# Editing an antibody against ribosome-binding factor A

The target is ribosome-binding factor A from Gemella: MSELRVNRLAEQIKKEITYVLATKVKNHDLGFVTVTEVALTGDYSQAKVFYTVLGGEREKEKTKEAFKKIKGFVKSEVAKKIKIRKFPELIFQYDTTAEYALHIESLIASVSKKENNEE

The starting antibody Fv, with heavy (H:) and light (L:) chains each numbered sequentially: VH: EVQLVESGGGLVQPGGSLRLSCAASGFTLSDYHMNWVRQAPGKGLEWVGEIEAKFFGDTTHYAESVKGRFTISRDDSKNSLYLQMNSLKTEDTAVYYCARLHYSREDRLNGLLWRQPWGQGTTVTVSS VL: DIVMTQTPLSLSVTPGQPASISCKSSQSLVDSYGYTYFNWVLQKPGQSPQRLIYEVSNRLSGVPDRFSGSGSGTDFTLKISRVEAEDVGVYYCMQSLDLITFGQGTKLEIK

The predicted pose of the binder on its target:
Amino acid sequence: MSELRVNRLAEQIKKEITYVLATKVKNHDLGFVTVTEVALTGDYSQAKVFYTVLGGEREKEKTKEAFKKIKGFVKSEVAKKIKIRKFPELIFQYDTTAEYALHIESLIASVSKKENNEE
Amino acid sequence: EVQLVESGGGLVQPGGSLRLSCAASGFTLSDYHMNWVRQAPGKGLEWVGEIEAKFFGDTTHYAESVKGRFTISRDDSKNSLYLQMNSLKTEDTAVYYCARLHYSREDRLNGLLWRQPWGQGTTVTVSS
Amino acid sequence: DIVMTQTPLSLSVTPGQPASISCKSSQSLVDSYGYTYFNWVLQKPGQSPQRLIYEVSNRLSGVPDRFSGSGSGTDFTLKISRVEAEDVGVYYCMQSLDLITFGQGTKLEIK
């Protein structure tokens, strides 16, 4: 029960942020964003919102700056739908684990191929 | 260092009461869901109950075998967890552990993954 | 209550050989978001229990990579690719979807 409640809250926040970004934000510097994960801090005072954006470094930087401008609005909109007494601060971070995971998968594949070739 | 230390175990007669304590260090106890788990001599693990993190309202849940007899509480000022056991039965004889079975996703993402702490246990013997 | 059933309950293995432990739950442990609330716990002789694997297949820090978990829904497996003397103990499966329930335990011994 307790583990489920924490995960449900994180998933609810993820779902509502995704909806607000898709339907209520009109900042054109906000790229084509995918929210990949929400992680609540241990004291639940902050929600770390991990995202990716379509495009290269220019699109990443534009999106990062857009989040600085819109995060207060996003928090306000999401807090209206999620009924908890003290809604956490939103901290938007680019999801490097997706890039890192793809890089690790590539390294694993090349090691496996290398081992097969050396037979 | 994250640590949990149980105390308060002992010998008690059937029908008696006993209060177990669990002192936490290295983390704020009220930030986490906390659990009591017991193990009767020569037997497997049995979940006893939980208290949810303060953020979720300190809600408690109990295994059916102890519901109505056991009460879990927390004292945030002492960073301590308690198990009040009333109307004890011989089948309550066990080693009692407190355990943190939840860890933050932030700790995982920062490479600070830990084995979730269990205390060393405290022994309760209920016999005539 | 969600019932967790382990097989075998006892396992004796020659060092260096593989071991496999199965666990079945009485209902699916997957929530509507795709998270699976299944874990493996080890209790070594004379020690407190410790979690080895969370969410089916993820090893906790310090757990050797010879331990692997797999499965889905209601059927789960822990494999040890090459058993070592330090692996002796009792292995429990544990669900955390609805309260917490442990399997009966599997005692791993070395031949």

Every structure and effect on binding described here is predicted by computation, not measured.

## Mutant 1: H:Asp31 to Asn, L:Ile100 to Tyr

H:Asp31 in CDR-H1 rests against target Asp43, while L:Ile100 in CDR-L3 has no lasting target contact. What do an amide and an aromatic ring do here?

Prediction: The mutant is a better predicted binder and becomes the running best. H:Asn31 still meets Asp43, L:Tyr100 grazes target Glu3, and H:His102 gains contact with Glu3. Relief of repulsion between the aspartates is plausible, though neither edit is tested alone.

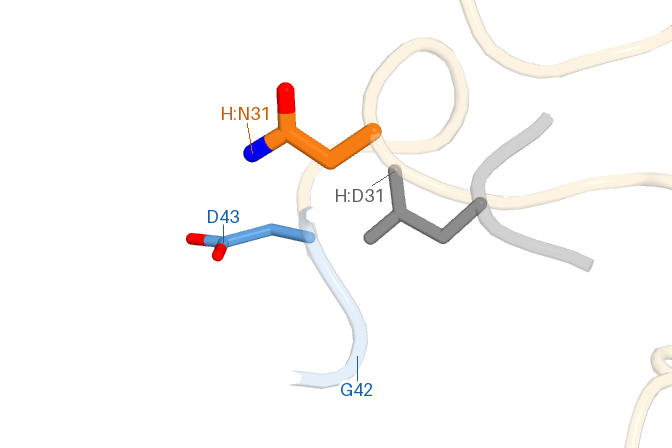
H:Asp31 to Asn, with the old side chain gray, the new one orange, and target Gly42 and Asp43 blue. Only one of the repeated predictions is pictured each time, with dashes for its possible hydrogen bonds; the description keeps to bonds found in a majority of the models.

## Mutant 2: H:Ser104 to Tyr, H:Arg105 to Lys

In CDR-H3, H:Ser104 brushes target Leu40. H:Arg105 forms salt bridges with target Glu11 and Glu37 and hydrogen bonds to the backbone of Asn7 and Val38. How does lysine fare beside a bulkier neighbor?

Prediction: The pair is computed to be unfavorable and is dropped. No reliable pose emerges. Lysine may lack arginine's hydrogen-bonding range, or tyrosine may crowd the loop.

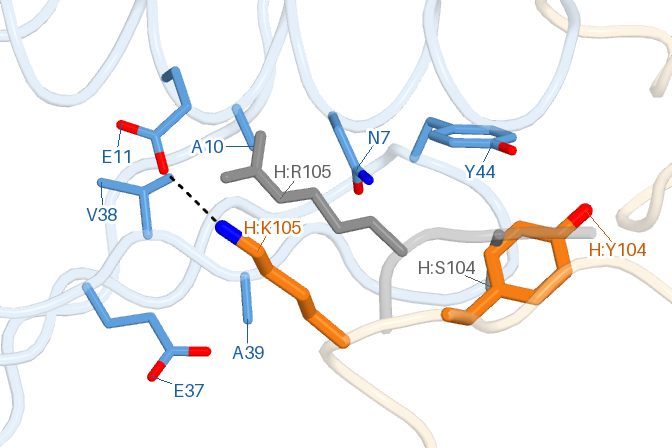
H:Ser104 to Tyr and H:Arg105 to Lys, with target Asn7, Glu11, Glu37 and Val38.

## Mutant 3: L:Tyr35 to Pro, L:Tyr37 to Ile

In CDR-L1, L:Tyr35 hydrogen-bonds to target Glu11 and Glu37. L:Tyr37 lies against target Glu3 and Leu4 and hydrogen-bonds to Asn7. What happens with aliphatic replacements?

Prediction: This is expected to be a far weaker binder, so the running best stands. The binder cannot be placed with confidence. Lost hydroxyl groups and a loop constrained by proline are possible causes.

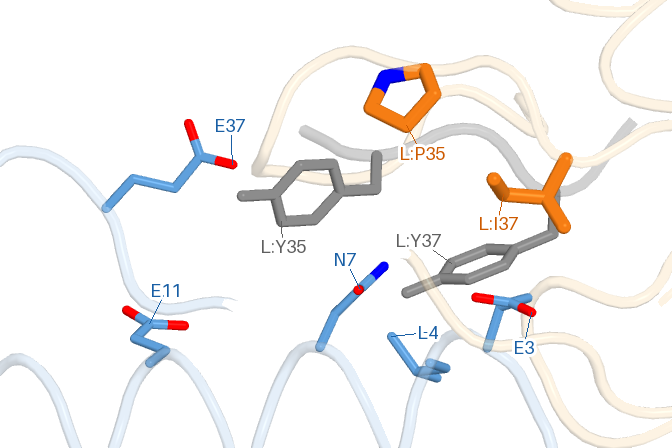
L:Tyr35 to Pro and L:Tyr37 to Ile, with target Glu3, Leu4, Asn7, Glu11 and Glu37.

## Mutant 4: L:Ser32 to Glu, L:Leu97 to Met

L:Ser32 in CDR-L1 has no regular target partner, and L:Leu97 in CDR-L3 touches Leu4 on the target's N-terminal helix. What comes of adding an acid and a more flexible hydrophobic side chain?

Prediction: The edits are computed to be favorable and are carried forward. L:Glu32 forms a salt bridge with target Arg8, L:Met97 keeps the Leu4 contact, and H:Glu50 settles against target Met1. The new charge pair may contribute, but its share is not isolated.

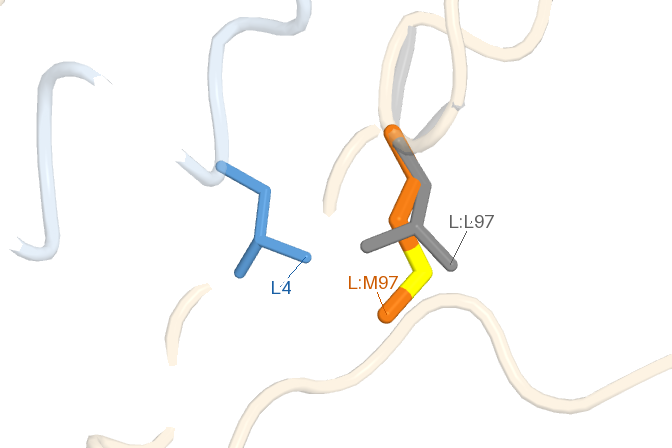
L:Leu97 to Met beside target Leu4, with the old binder laid onto the new pose.

## Mutant 5: H:Lys54 to Glu, H:Leu112 to Arg

H:Lys54 in CDR-H2 only skims target Arg85, and H:Leu112 in CDR-H3 makes no consistent contact. Does charge matter at such peripheral sites?

Prediction: A stronger binder is expected, and it becomes the running best. H:Glu54 still only skims Arg85, and H:Arg112 finds no target partner. Elsewhere, H:Tyr32 meets target Asp43 and H:Phe55 meets target Pro88. An acid may suit the surroundings of Arg85, although either edit could be responsible.

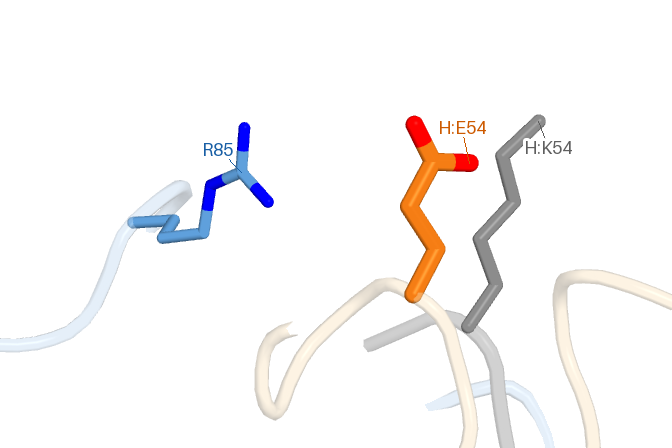
H:Lys54 to Glu, with target Arg85.

## Mutant 6: L:Met97 to Tyr, L:Tyr100 to Val

L:Met97 sits against target Leu4, while L:Tyr100 lightly touches target Met1 and Glu3. What if CDR-L3 carries its ring at position 97 instead?

Prediction: The result is a poorer predicted binder and is set aside. L:Tyr97 keeps Leu4 and adds a backbone hydrogen bond with Met1, but L:Val100 loses touch. H:His33 trades target Met1 and a hydrogen bond to Tyr44 for Ser2 and Val6, and H:Tyr32 leaves target Asp43. The rearrangement apparently costs more than it returns.

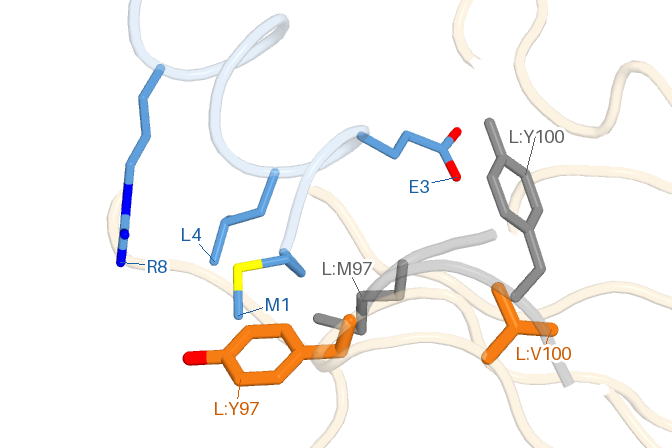
L:Met97 to Tyr and L:Tyr100 to Val, with target Met1, Glu3, Leu4 and Arg8.

## Mutant 7: H:Asn110 to His, L:Met97 to Glu

H:Asn110 in CDR-H3 has no stable target contact, and L:Met97 touches target Leu4. How do an imidazole and an acid compare?

Prediction: Computed binding is about unchanged, and neither edit is kept. H:His110 hydrogen-bonds to target Lys48, while L:Glu97 retains Leu4 and bonds through its backbone to target Ser2. New hydrogen bonds may merely repay the cost of shedding water.

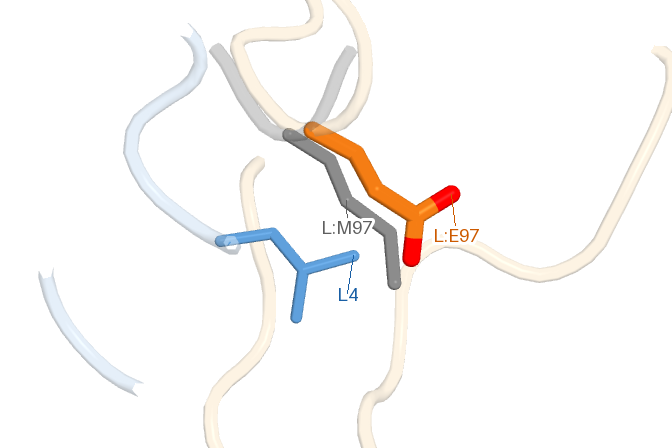
L:Met97 to Glu, with target Leu4.

## Mutant 8: H:Glu52 to Arg, L:Tyr100 to Asp

H:Glu52 in CDR-H2 touches target Met1 and forms a salt bridge with Arg5. L:Tyr100 grazes target Met1 and Glu3. What follows from reversing one charge and adding another?

Prediction: The combination is computed to be strongly unfavorable and is discarded. H:Arg52 keeps Met1 but puts positive charge beside Arg5, and L:Asp100 grazes only Met1. Turning attraction into repulsion probably explains part of the loss.

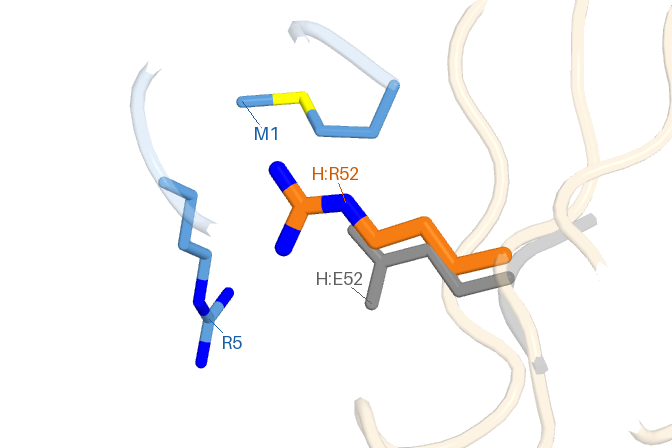
H:Glu52 to Arg, with target Met1 and Arg5.

## Mutant 9: H:Phe55 to Tyr, H:Phe56 to Arg

In CDR-H2, H:Phe55 nestles against target Tyr44, Ile84 and Pro88, and H:Phe56 against Met1, Val6, Leu9 and Tyr44. How does this surface receive more polar side chains?

Prediction: The mutant is a much poorer predicted binder, so both phenylalanines stay. H:Tyr55 keeps Tyr44 but exchanges Ile84 and Pro88 for target Lys86. H:Arg56 retains only Met1 and approaches the like charge of target Arg5. This patch seems to prefer nonpolar rings.

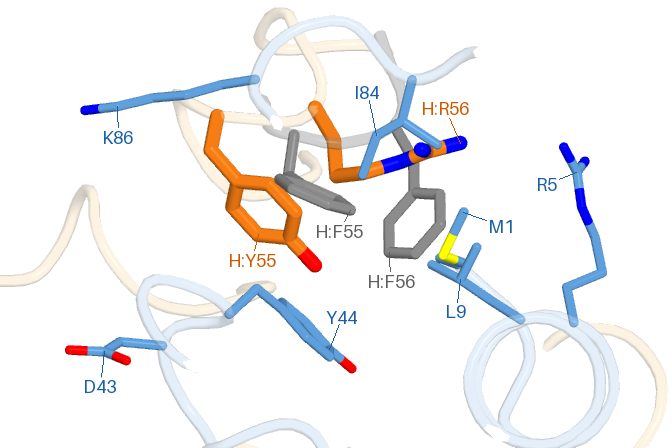
H:Phe55 to Tyr and H:Phe56 to Arg, with target Met1, Arg5, Leu9, Tyr44, Ile84 and Lys86.

## Mutant 10: H:Glu50 to Arg, H:Phe55 to Gly, L:Glu32 to Tyr, L:Ser96 to Asp

H:Glu50 in CDR-H2 hydrogen-bonds to the backbone of target Met1, and H:Phe55 covers target Tyr44, Ile84 and Pro88. L:Glu32 pairs with target Arg8, and L:Ser96 in CDR-L3 hydrogen-bonds to target Glu3. What happens when all four change?

Prediction: A far weaker binder is expected, and nothing is carried forward. Without a dependable pose, contacts cannot explain why. Glycine offers no side chain for packing, and aspartate could repel Glu3.

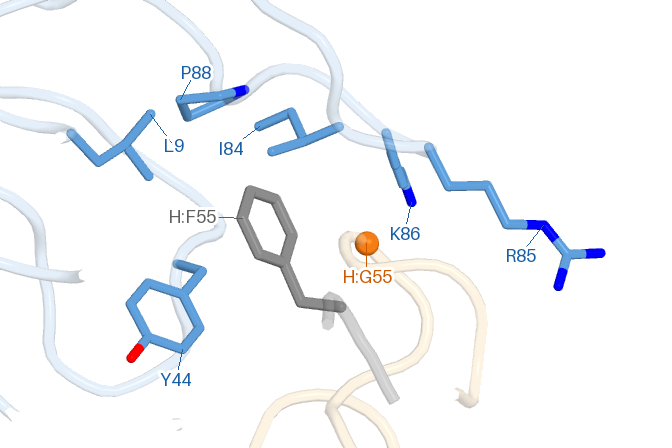
H:Phe55 to Gly, with target Leu9, Tyr44, Ile84 and Pro88.

## Mutant 11: L:Asp31 to Ile, L:Tyr35 to His

In CDR-L1, L:Asp31 touches target Leu4, while L:Tyr35 rests on target Asn7 and hydrogen-bonds to Glu11. How do a hydrophobic side chain and a smaller ring suit this helix?

Prediction: The edits are computed to be unfavorable and are left behind. The Leu4 and Asn7 contacts persist, but the Glu11 bond disappears and H:Arg105 loses target Ala39. Histidine may be too short to reach Glu11, though isoleucine could also be responsible for the outcome.

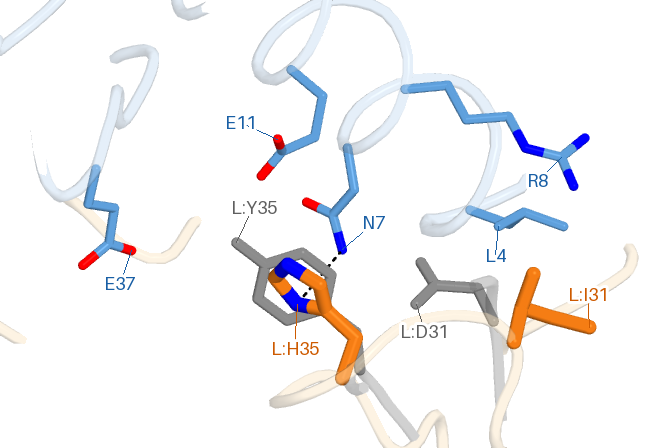
L:Asp31 to Ile and L:Tyr35 to His, with target Leu4, Asn7 and Glu11.

## Mutant 12: H:Asp58 to Ser, H:Asp107 to Glu, H:Arg108 to Ile, L:Leu60 to Val

H:Asp58 lies in CDR-H2, H:Asp107 and H:Arg108 in CDR-H3, and L:Leu60 in CDR-L2. None touches the target consistently. What does replacing them do?

Prediction: This is a better predicted binder and takes over as the running best. The new residues also lack lasting contacts, but H:Ser104 now meets target Thr41 and L:Arg51 forms a salt bridge with target Glu3. The effect may be indirect, through loop shape.

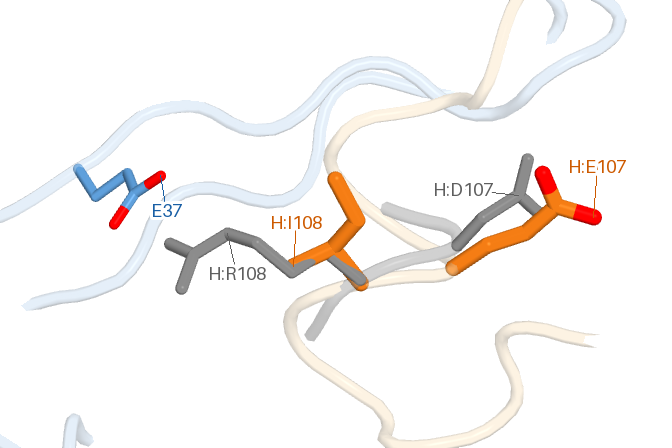
H:Asp107 to Glu and H:Arg108 to Ile, with target Glu37.

## Mutant 13: H:Phe55 to Val, H:Leu101 to Arg, H:Glu106 to Phe, L:Tyr35 to Gln

H:Phe55 contacts target Leu9, Tyr44, Ile84 and Pro88. In CDR-H3, H:Leu101 brushes target Glu3, while H:Glu106 lies along target Ala39 and Thr41, shares a backbone hydrogen bond with Leu40 and pairs with Lys48. L:Tyr35 engages target Asn7 and Glu11. How does this redistribution of size and charge fare?

Prediction: It is computed to be highly unfavorable and is not adopted. H:Val55 packs against Tyr44 alone, though it gains a backbone bond to target Arg85. H:Phe106 loses the salt bridge and backbone bond, L:Gln35 bonds to Asn7 instead of Glu11, and H:Arg101 still brushes Glu3. Reduced hydrophobic packing and lost charge pairing probably both matter.

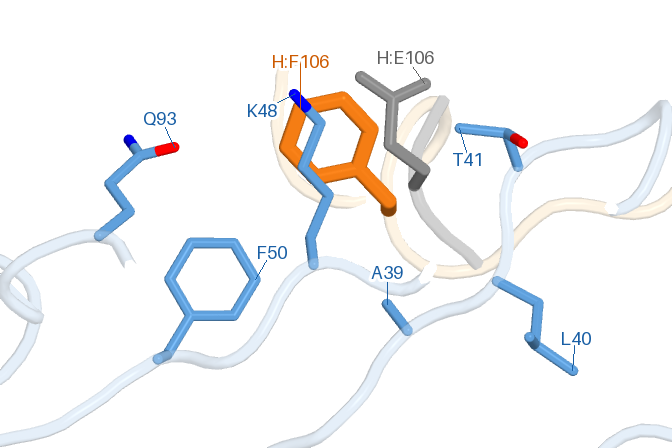
H:Glu106 to Phe, with target Ala39, Leu40, Thr41 and Lys48.

## Mutant 14: H:Tyr32 to Arg, L:Tyr33 to His, L:Tyr37 to Asn, L:Met97 to Asn

H:Tyr32 in CDR-H1 covers the target loop at Gly42 and Asp43. Along the target helix, L:Tyr33 meets Glu11, L:Tyr37 meets Glu3, Leu4 and Asn7, and L:Met97 meets Leu4. What do more polar replacements bring?

Prediction: They give a far poorer predicted binder, and the running best holds. H:Arg32 keeps only Gly42, while L:His33 adds target Asn7 and Arg8. L:Asn37 scarcely reaches the helix and lacks tyrosine's hydrogen bond to Asn7, and L:Asn97 loses Leu4. Thinner packing around Leu4 is a likely contributor.

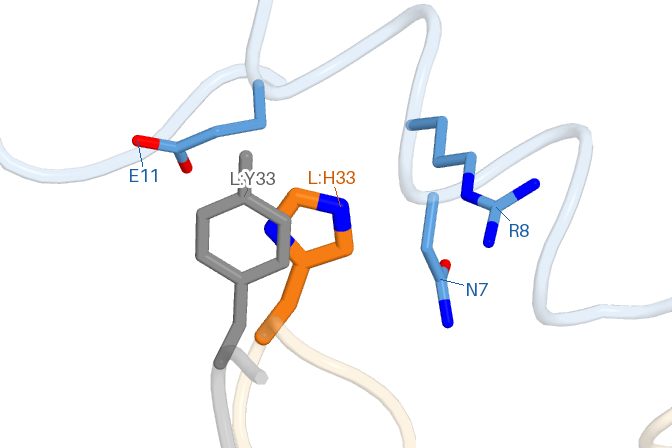
L:Tyr33 to His, with target Asn7, Arg8 and Glu11.

## Mutant 15: H:Tyr32 to Lys, H:His102 to Met, L:Glu32 to Trp, L:Tyr33 to Arg

H:Tyr32 touches target Gly42 and Asp43, and H:His102 in CDR-H3 touches target Glu3 and Val6. L:Glu32 pairs with target Arg8, and L:Tyr33 lies on Glu11. Where does the balance fall?

Prediction: Expected binding stays about level, and the running best is retained. L:Trp32 gives up the salt bridge but spreads over target Leu4, Asn7, Arg8 and Glu11. L:Arg33 pairs with target Glu37, and H:Met102 adds target Met1. Meanwhile, H:Lys32 only grazes Gly42 and Asp43, and L:Asp31, L:Tyr35 and L:Tyr37 lose helix contacts. Gains and losses appear to cancel.

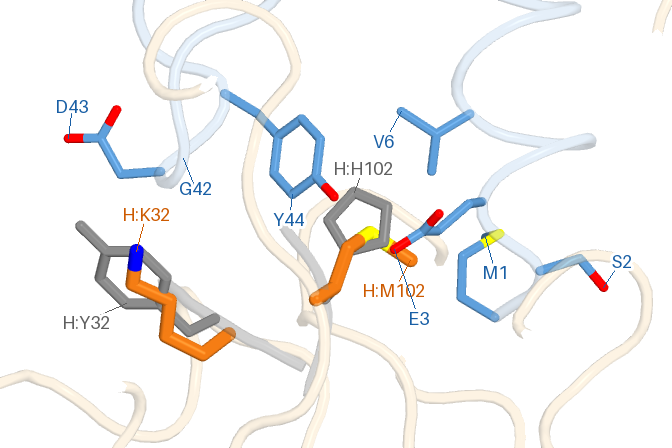
H:Tyr32 to Lys and H:His102 to Met, with target Met1, Glu3, Val6, Gly42 and Asp43.

## Mutant 16: H:Tyr103 to Ile, H:Leu113 to Val

In CDR-H3, H:Tyr103 just reaches target Glu3, and H:Leu113 has no persistent contact. What do smaller, beta-branched side chains do?

Prediction: The mutant is expected to be a stronger binder, and both edits are kept. Contacts at these positions are unchanged, while L:Arg51 loses its Glu3 salt bridge and L:Tyr37 its packing against target Asn7. The contacts do not explain the gain.

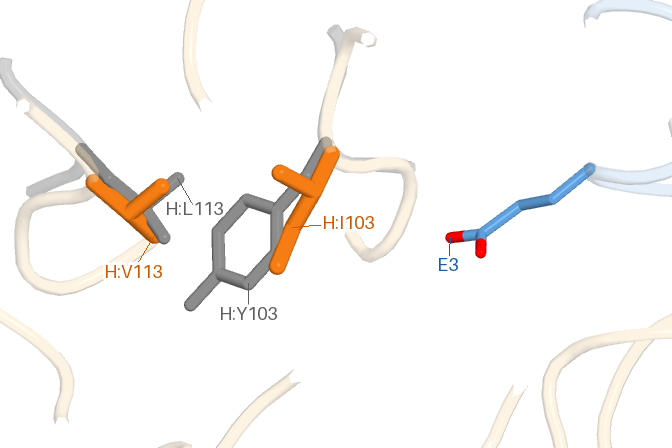
H:Tyr103 to Ile and H:Leu113 to Val, with target Glu3.

## What does this target want from a binder?

The overall best is mutant 16, which also carries the edits of mutants 1, 4, 5 and 12. It is a far better predicted binder than the start, with a confidently modelled interface.

Its sequence: VH: EVQLVESGGGLVQPGGSLRLSCAASGFTLSNYHMNWVRQAPGKGLEWVGEIEAEFFGSTTHYAESVKGRFTISRDDSKNSLYLQMNSLKTEDTAVYYCARLHISREEILNGRVWRQPWGQGTTVTVSS VL: DIVMTQTPLSLSVTPGQPASISCKSSQSLVDEYGYTYFNWVLQKPGQSPQRLIYEVSNRVSGVPDRFSGSGSGTDFTLKISRVEAEDVGVYYCMQSMDLYTFGQGTKLEIK

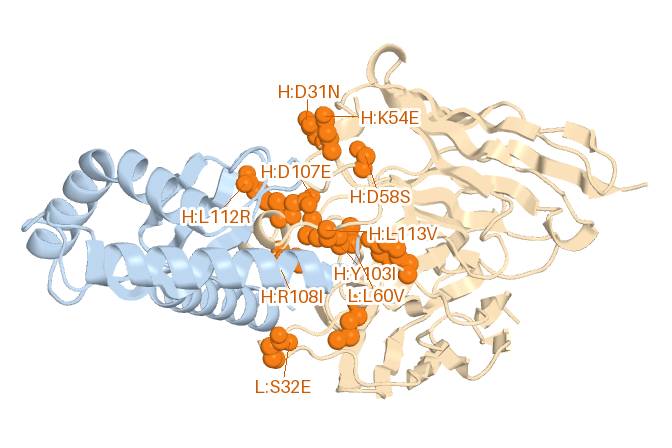
The final complex, with the target pale blue, the binder pale orange, and side chains that differ from the start as orange spheres.

The predictions favor nonpolar rings, H:Phe55 and H:Phe56, on the target patch formed by Met1, Val6, Leu9, Tyr44, Ile84 and Pro88. Along the target helix, they favor L:Tyr37 hydrogen-bonding to Asn7, L:Ser96 hydrogen-bonding to Glu3, and a side chain such as L:Met97 that reaches Leu4. Every mutant replacing L:Tyr35 is a poorer predicted binder, although its Glu11 bond is absent from the final model.

They also favor complementary charges: H:Glu52 with target Arg5, H:Arg105 with target Glu37, and H:Glu106 with target Lys48. L:Glu32 suits target Arg8, though tryptophan is tolerated in one combination, and neutral H:Asn31 suits target Asp43.

Because the edits come in groups, these preferences are inferences. The predictions leave room for change at the rim and at loop positions away from the target. They weigh against positive charge near target Arg5, smaller or more polar replacements for the two phenylalanines, and short side chains around target Leu4.